# Designing a minibinder for a HicB-like antitoxin

The target is a HicB-like antitoxin from Pseudomonadota, or possibly one domain of it. Its site combines a helical face, a neighboring strand and nearby loops.

Target sequence: MRPEDYELDVRPLPLEEGGGFEAVAPELPGCRSDGETPEEALRNGYDAIACWIEAAREMGRHIPTPRARAA

The starting binder is a helical protein of 82 residues: RDELRRLRPLGVTRRNLRRLAELVPGMPIEEIAEAFAEFSYEELLFFLFAMKRLRRLSRERGPREAEKFKEVEEAIRDEANR

A model of the two together, with the target as the first chain:
């Protein structure tokens, strides 16, 4: 499964949280990232998905199917 | 020591990754393994994911940090497979 197949939700962060933008993959529990710009947050988000998938494979966890195929 | 437990609910933000990068390299692997023995399977998965993120980020700073995070990844896998 490819990182781009998963949803990424990008939102701005308040300055109290360091500002910038957050990217969250709602289909993968705990998978999120952030960056200074929306583009950076997306790029980091795709990298985070890749790392999540690698970790799940190494520990034998089932990787959720991207919703794009189910919806 | 107990800082690993406090970082579980905060996710893998840049702030949390920065704290892990400051904390983890200075911890003996035995202490890390003892802390992970109390973690659930999903918490171990979360930290394995975080270590992979840190390893990628630390490649530009130097290979010594990357090697330390790799050792932690091995410890996480060992605990998860017990």
């Amino acid at each position: 499964m490819r990182p781009e197949d998963y949803e990424l939700d990008v939102r701005p962060l308040p300055l109290e949280e360091g500002g910038g933008f957050e990217a969250v993959a709602p289909e993968l529990p705990g998978c999120r990232s952030d960056g200074e710009t929306p583009e950076e947050a997306l790029r980091n988000g795709y990298d985070a998905i890749a790392c999540w998938i690698e970790a799940a494979r190494e520990m034998g966890r089932h990787i959720p199917t991207p919703r794009a195929r189910a919806a | 020591r107990d800082e690993l437990r406090r970082l579980r609910p905060l996710g893998v933000t840049r702030r949390n990754l920065r704290r892990l990068a400051e904390l983890v390299p200075g911890m003996p692997i035995e202490e890390i393994a003892e802390a992970f023995a109390e973690f659930s399977y999903e918490e171990l998965l979360f930290f394995l994911f975080a270590m992979k993120r840190l390893r990628r980020l630390s490649r530009e700073r130097g290979p010594r940090e990357a090697e330390k995070f790799k050792e932690v990844e091995e410890a996480i896998r060992d605990e998860a497979n017990r």

Every structure here is a computed estimate, as is every gain, loss or tie; none is measured. Each round makes one or more swaps in the binder and compares the result with the working design, the best so far.

## Helix 4 and the target's helical face

Round 1 makes Leu45Phe in helix 4, where leucine lies against target Ala55, Met59 and Arg61. Binding rises, per the model, and the swap is kept. Phenylalanine holds those contacts and adds target Trp52 and Ala56, although binder Arg53 loses its hydrogen bond to target Ser33. The larger ring probably fills this mostly nonpolar patch more completely.

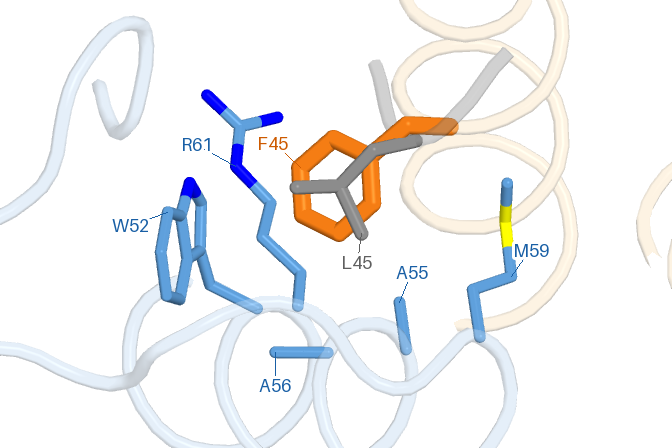
Leu45Phe beside target Trp52, Ala55, Ala56, Met59 and Arg61, with the old side chain gray, the new one orange and target residues blue. Dashes in these pictures mark polar contacts in a single prediction; only those that persist from model to model count as bonds in the text.

Round 2 tries Arg56Leu. The arginine touches target Asp47 and Cys51 and forms salt bridges with Asp47 and Glu54. The short version: likely no change in binding, so the working design stands. Leucine touches only target Asp47, suggesting that those bridges bring little net benefit.

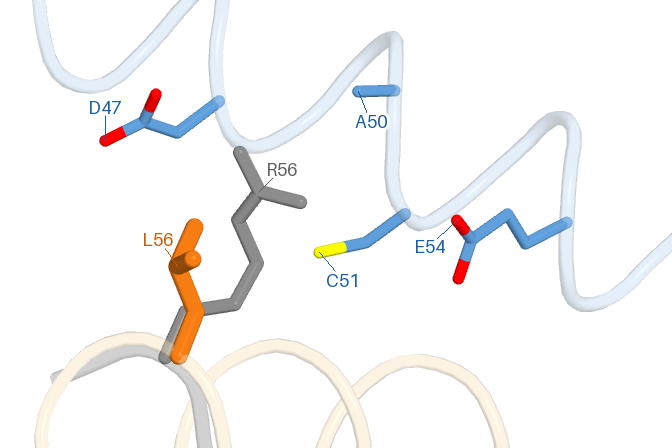
Arg56Leu with target Asp47, Cys51 and Glu54.

Round 3 combines Leu48Arg/Phe49Leu. Leu48 rests on target Ala55 and Met59, and Phe49 on target Cys31, Ala48, Cys51 and Trp52. Predicted binding is judged worse, and both swaps are dropped. Arg48 trades target Ala55 for a salt bridge with Glu58, while Leu49 retains only target Cys51 and Trp52. Either swap could be responsible.

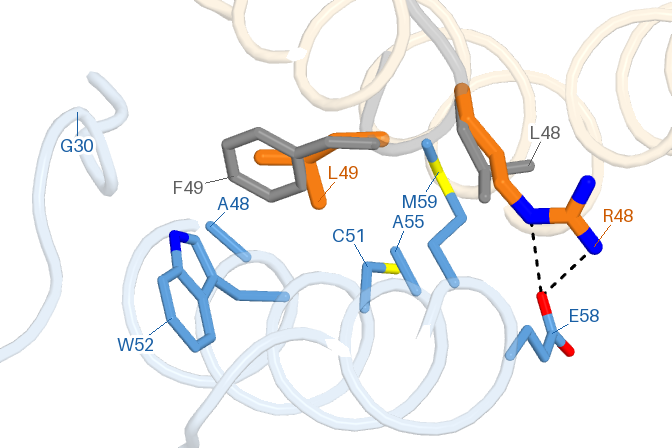
Leu48Arg/Phe49Leu with target Cys51, Trp52, Ala55, Glu58 and Met59.

Round 4 tests Asp2Ser/Arg56Leu. Asp2, in helix 1, has no lasting target contact, and Arg56 still bridges to target Asp47 and Glu54. If the binder takes on both, its engagement is expected to be enhanced, and they enter the working design. Leu56 lies on target Cys51, while Ser2 stays clear of the target. Since Arg56Leu alone was neutral, Ser2 or the combination seems to matter, but the contacts do not show why.

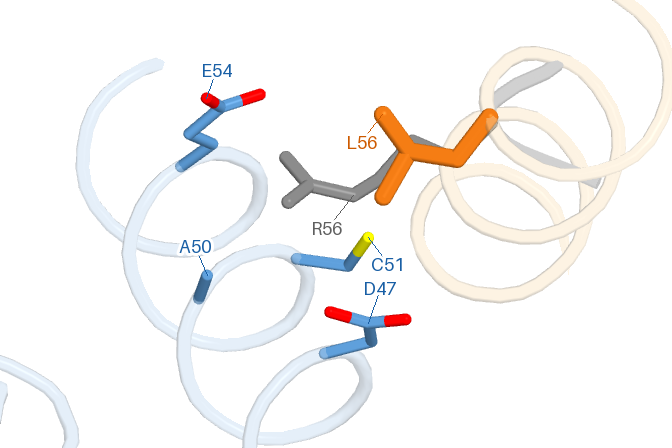
Arg56Leu, one swap of the pair, with target Asp47, Cys51 and Glu54.

Round 5 makes Leu44Val/Arg53Tyr. Leu44 grazes target Met59, and Arg53 leans on target Ala48 and Cys51. The modelled grip is worse, so neither is kept. Val44 now sits against target Met59, while Tyr53 adds target Ser33, Asp47 and a hydrogen bond to the Asn44 backbone. Extra contacts evidently guarantee nothing; losing a positive charge near target Asp47 is one possible cost.

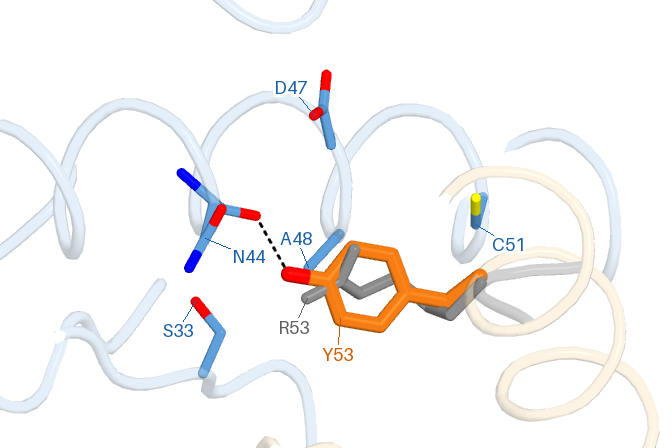
Arg53Tyr with target Ser33, Asn44, Asp47, Ala48 and Cys51.

## Around target Glu58 and Met59

Round 6 brings Val12Gln/Tyr41Gln/Glu60Arg/Arg77Val. Val12, in a loop, brushes target Arg32, and Tyr41 lies on target Met59 and hydrogen-bonds to its backbone. Glu60 has no steady contact, while Arg77, in helix 5, forms a salt bridge with target Glu58. Binding rises in the model, and all four carry forward. The new contacts are faint: Gln12 with target Arg32 through Asp34, Gln41 with target Met59 and Arg61, and Val77 with target Glu58. Arg60 makes none. These contacts do not explain the gain, and no single swap can claim it.

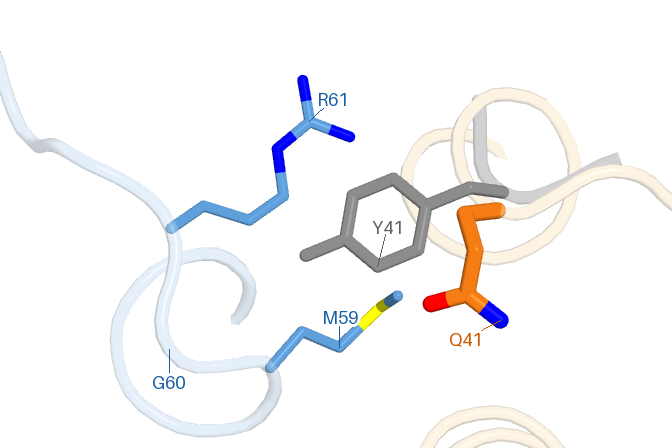
Tyr41Gln with target Met59, Gly60 and Arg61.

Round 7 tries Leu48Lys, again replacing the leucine on target Ala55 and Met59. In short, binding is likely unchanged, and leucine stays. Lysine keeps both contacts and adds a salt bridge to target Glu58. Its long carbon chain plausibly stands in for leucine, while the bridge may only repay the cost of shedding water.

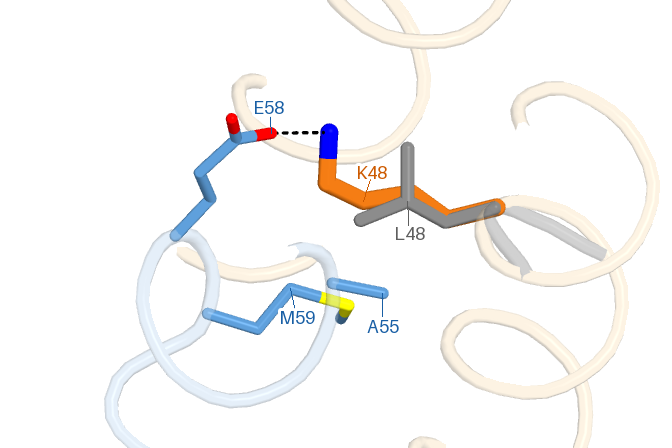
Leu48Lys with target Ala55, Glu58 and Met59.

## Target Trp52 and the flanking contacts

Round 8 makes Phe49Val, removing the ring that meets target Cys31, Ala48, Cys51 and Trp52. Predicted binding is judged better, and valine joins the working design. It touches only target Cys51 and Trp52, so a compact side chain may let the helix seat more comfortably. Leucine had the same partners in round 3, but its companion swap clouds that comparison.

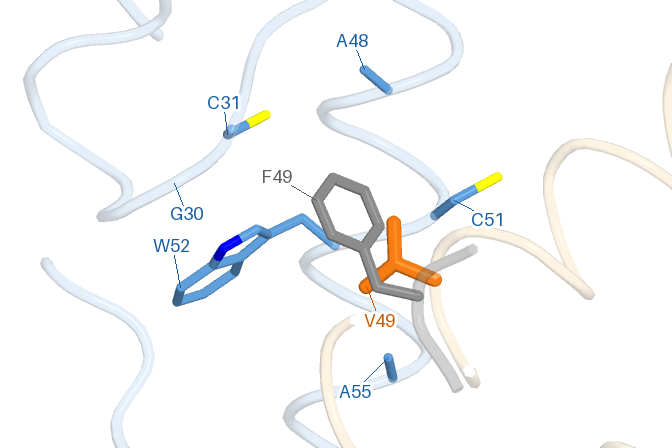
Phe49Val with target Cys31, Ala48, Cys51 and Trp52.

Round 9 combines Arg14Tyr/Glu42Asp/Phe45Leu/Lys52Asp. Arg14, in helix 2, forms salt bridges with target Asp34 and Glu40, and Glu42 with target Arg61. Phe45 covers the patch beside target Trp52, while Lys52 pairs with target Glu54 and Glu58. Engagement is expected to be severely impaired, and the set is discarded. Tyr14 keeps only a backbone hydrogen bond to target Asp34, Asp42 retains its bridge, and Leu45 loses target Arg61. Asp52 puts negative charge near target Glu58. Lost charge pairing and the reversal of round 1 may both contribute.

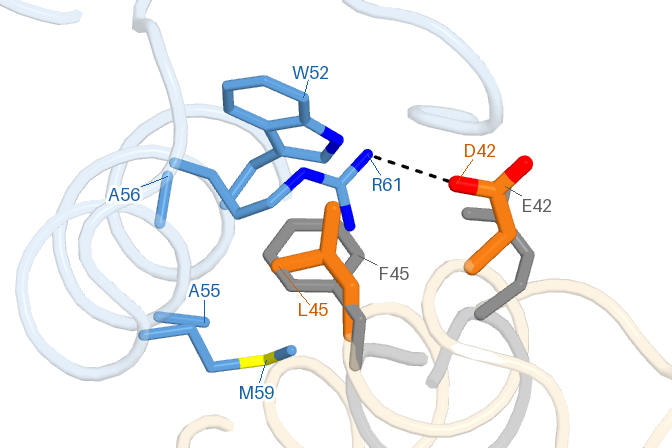
Phe45Leu and Glu42Asp with target Trp52, Ala55, Met59 and Arg61.

Round 10 tests Gly11Pro/Glu38Ala, in a loop and helix 3 respectively, where neither residue has a steady target contact. The modelled grip is about the same, and the pair is not adopted. The replacements also stay off the target, which fits the tie.

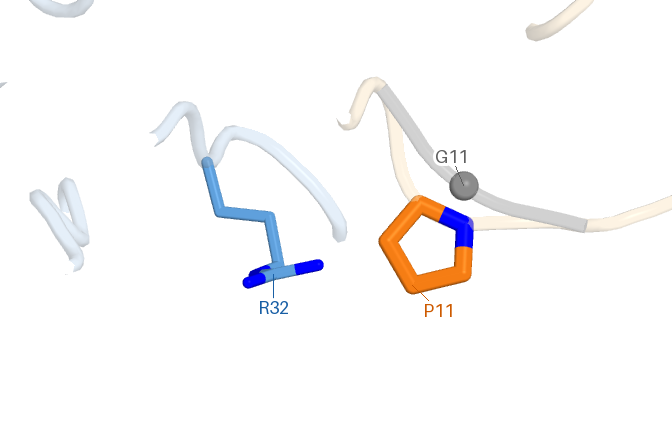
Gly11Pro near target Arg32.

Round 11 makes Glu42Asp/Leu44Ile/Leu48Gln/Ala80Gly. Glu42 pairs with target Arg61, and Leu44 grazes target Met59. Leu48 and helix 5's Ala80 both rest on that methionine. Binding drops sharply, per the model, and nothing is kept. Asp42 and Ile44 behave like their predecessors, Gln48 adds a hydrogen bond to target Glu58, and Gly80 nearly loses target Met59. Poorer nonpolar cover of the methionine, or glycine loosening the helix, might be the cause.

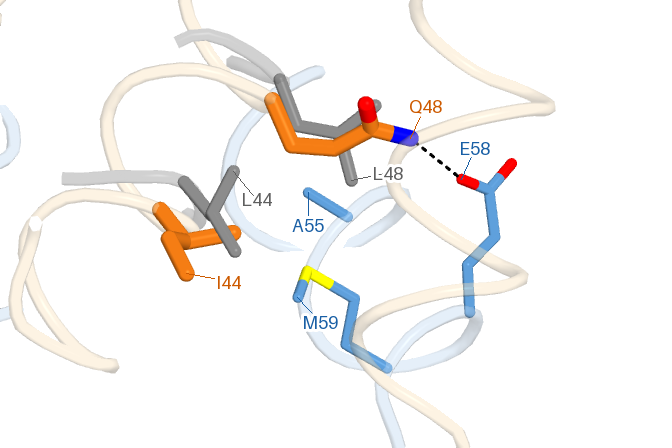
Leu48Gln and Leu44Ile with target Ala55, Glu58 and Met59.

Round 12 tries Val49Tyr, where valine meets target Cys51 and Trp52. The verdict is likely worse binding, so valine remains. Tyrosine keeps both contacts and also reaches target Ala48. With both aromatic residues now trailing valine, this spot appears to have little room for a ring.

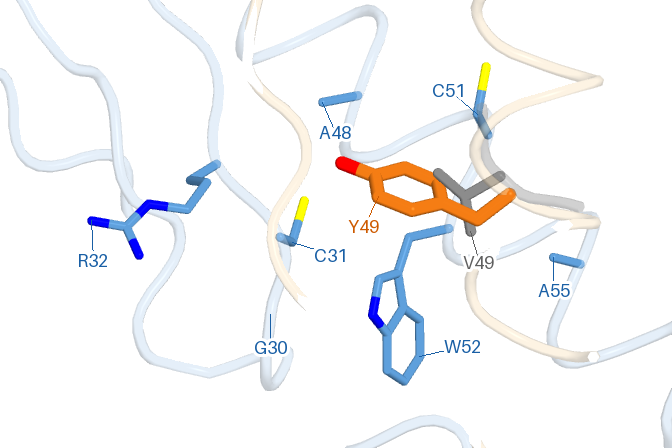
Val49Tyr with target Ala48, Cys51 and Trp52.

Round 13 brings Gln12Asp/Phe45Gln/Val49Lys/Asn81Val. In the working design, Gln12 hydrogen-bonds to the target Gly30 backbone and lies on Arg32. Phe45 and Val49 share target Trp52, and Asn81 skims target Glu58. Predicted binding is judged far worse, and the set is rejected. The model cannot place this binder reliably, so no new contacts can be described. Putting polar and charged groups at two central nonpolar positions is a plausible cause.

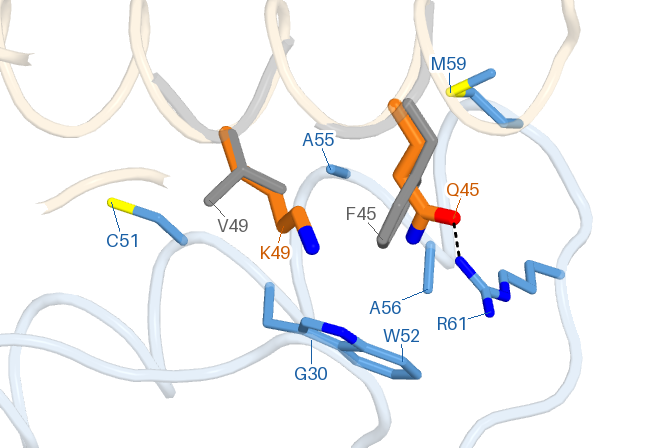
Phe45Gln and Val49Lys with target Cys51, Trp52, Ala55 and Met59.

## The periphery and the edges of helix 4

Round 14 tests Arg15Ala/Phe36Ile, in helices 2 and 3, where neither residue holds a target contact. Engagement will likely be preserved, and the working design stays as it is. Both replacements remain off the interface, and a new contact between binder Arg14 and target Glu36 brings no evident benefit.

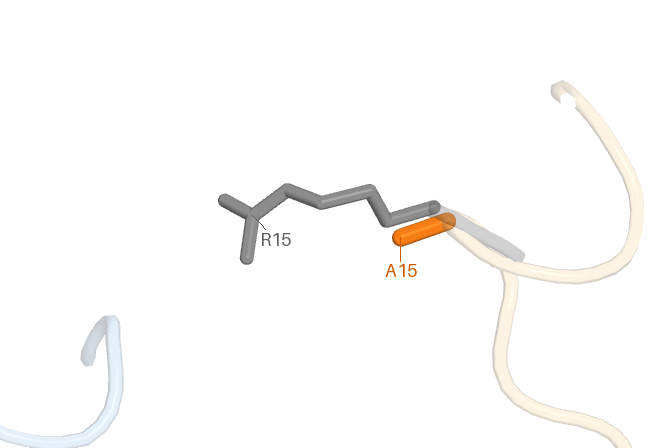
Arg15Ala, with no target residue close enough to be drawn.

Round 15 combines Glu42Ser/Leu48Ala/Arg53Phe/Ala80Leu. Glu42 bridges to target Arg61, Leu48 and Ala80 meet target Met59, and Arg53 lies on target Ala48 and Cys51. The modelled grip is much worse, so all four are dropped. Ser42 loses the bridge, Ala48 of the binder loses target Ala55, and Leu80 still meets the methionine. Phe53 adds target Asn44 and Asp47. As in round 5, a ring at 53 accompanies a decline, though neither round isolates it.

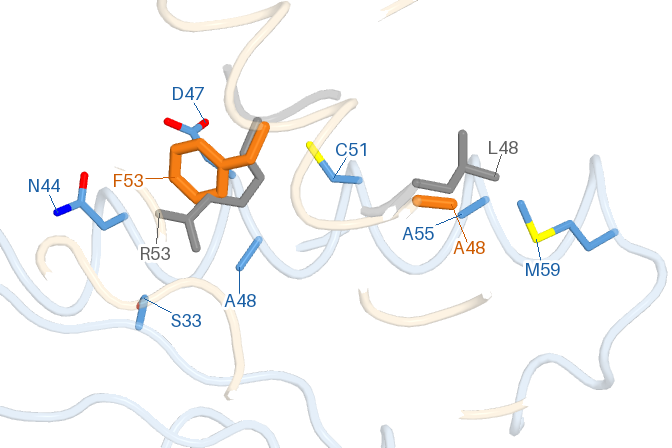
Arg53Phe and Leu48Ala with target Asn44, Asp47, Cys51, Ala55 and Met59.

Round 16 makes Glu74Arg in helix 5, where glutamate has no stable target partner. Binding holds steady in the model, and glutamate stays. Arginine finds no partner either, which probably explains why reversing the charge matters so little.

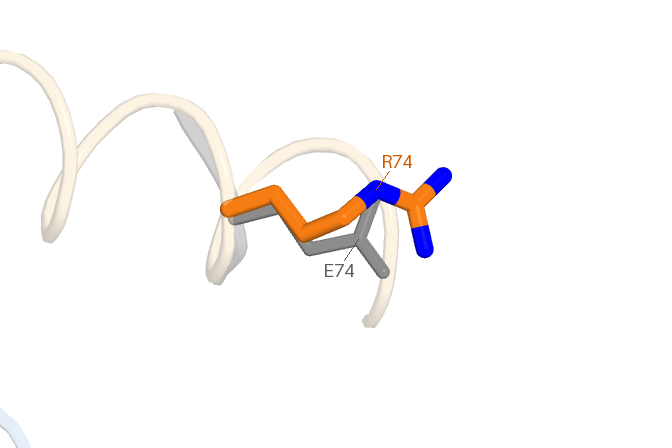
Glu74Arg, with no target residue near enough to appear.

Round 17 tries Gly11Pro alone, at a loop glycine with no steady contact. The short version is likely no change in binding, so the swap is left out. Proline also stays off the target, and the loop seems to tolerate its stiffness.

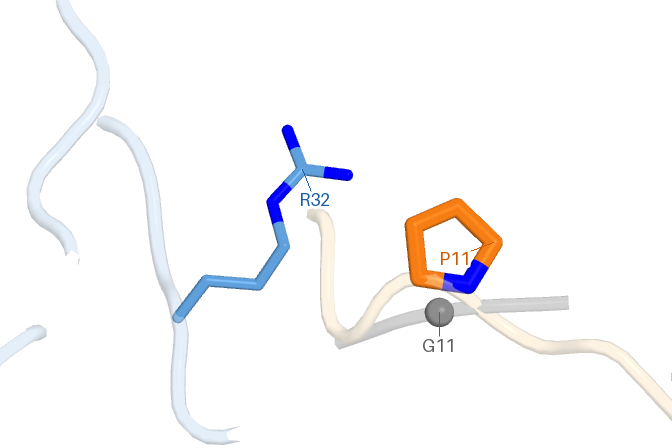
Gly11Pro on its own, beside target Arg32.

## What this target wants

The best design is the one reached in round 8, carrying Asp2Ser/Val12Gln/Tyr41Gln/Leu45Phe/Phe49Val/Arg56Leu/Glu60Arg/Arg77Val. It is predicted to bind far better than the start, with a confidently modelled interface.

Final sequence: RSELRRLRPLGQTRRNLRRLAELVPGMPIEEIAEAFAEFSQEELFFFLVAMKRLRLLSRRRGPREAEKFKEVEEAIVDEANR

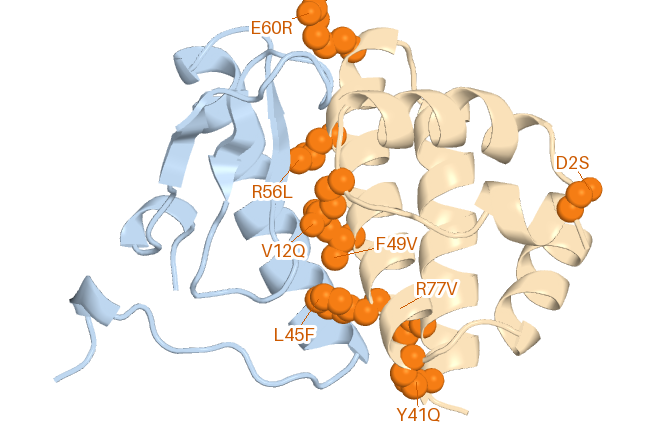
The whole final complex, with the target pale blue, the binder pale orange and side chains that differ from the start shown as orange spheres.

The predictions favor a nonpolar center on binder helix 4. The clearest preferences, each from single swaps, are phenylalanine at 45, against target Trp52, Ala55, Ala56, Met59 and Arg61, and compact valine at 49, against target Cys51 and Trp52. Position 48 accepts leucine or lysine along target Ala55 and Met59, and position 56 accepts leucine or arginine.

Around this center, the predictions favor keeping binder Arg14 by target Asp34 and Glu40, Lys52 by target Glu54 and Glu58, and Glu42 by target Arg61, along with Arg53 and Ala80. That evidence is softer, because these positions changed only in groups.

The modelled results argue against rings at 49 and, less directly, against rings at 53, polar residues at 45 and 49, and negative charge facing target Glu58 from position 52. Overall, they favor a good fit over simply adding contacts or salt bridges.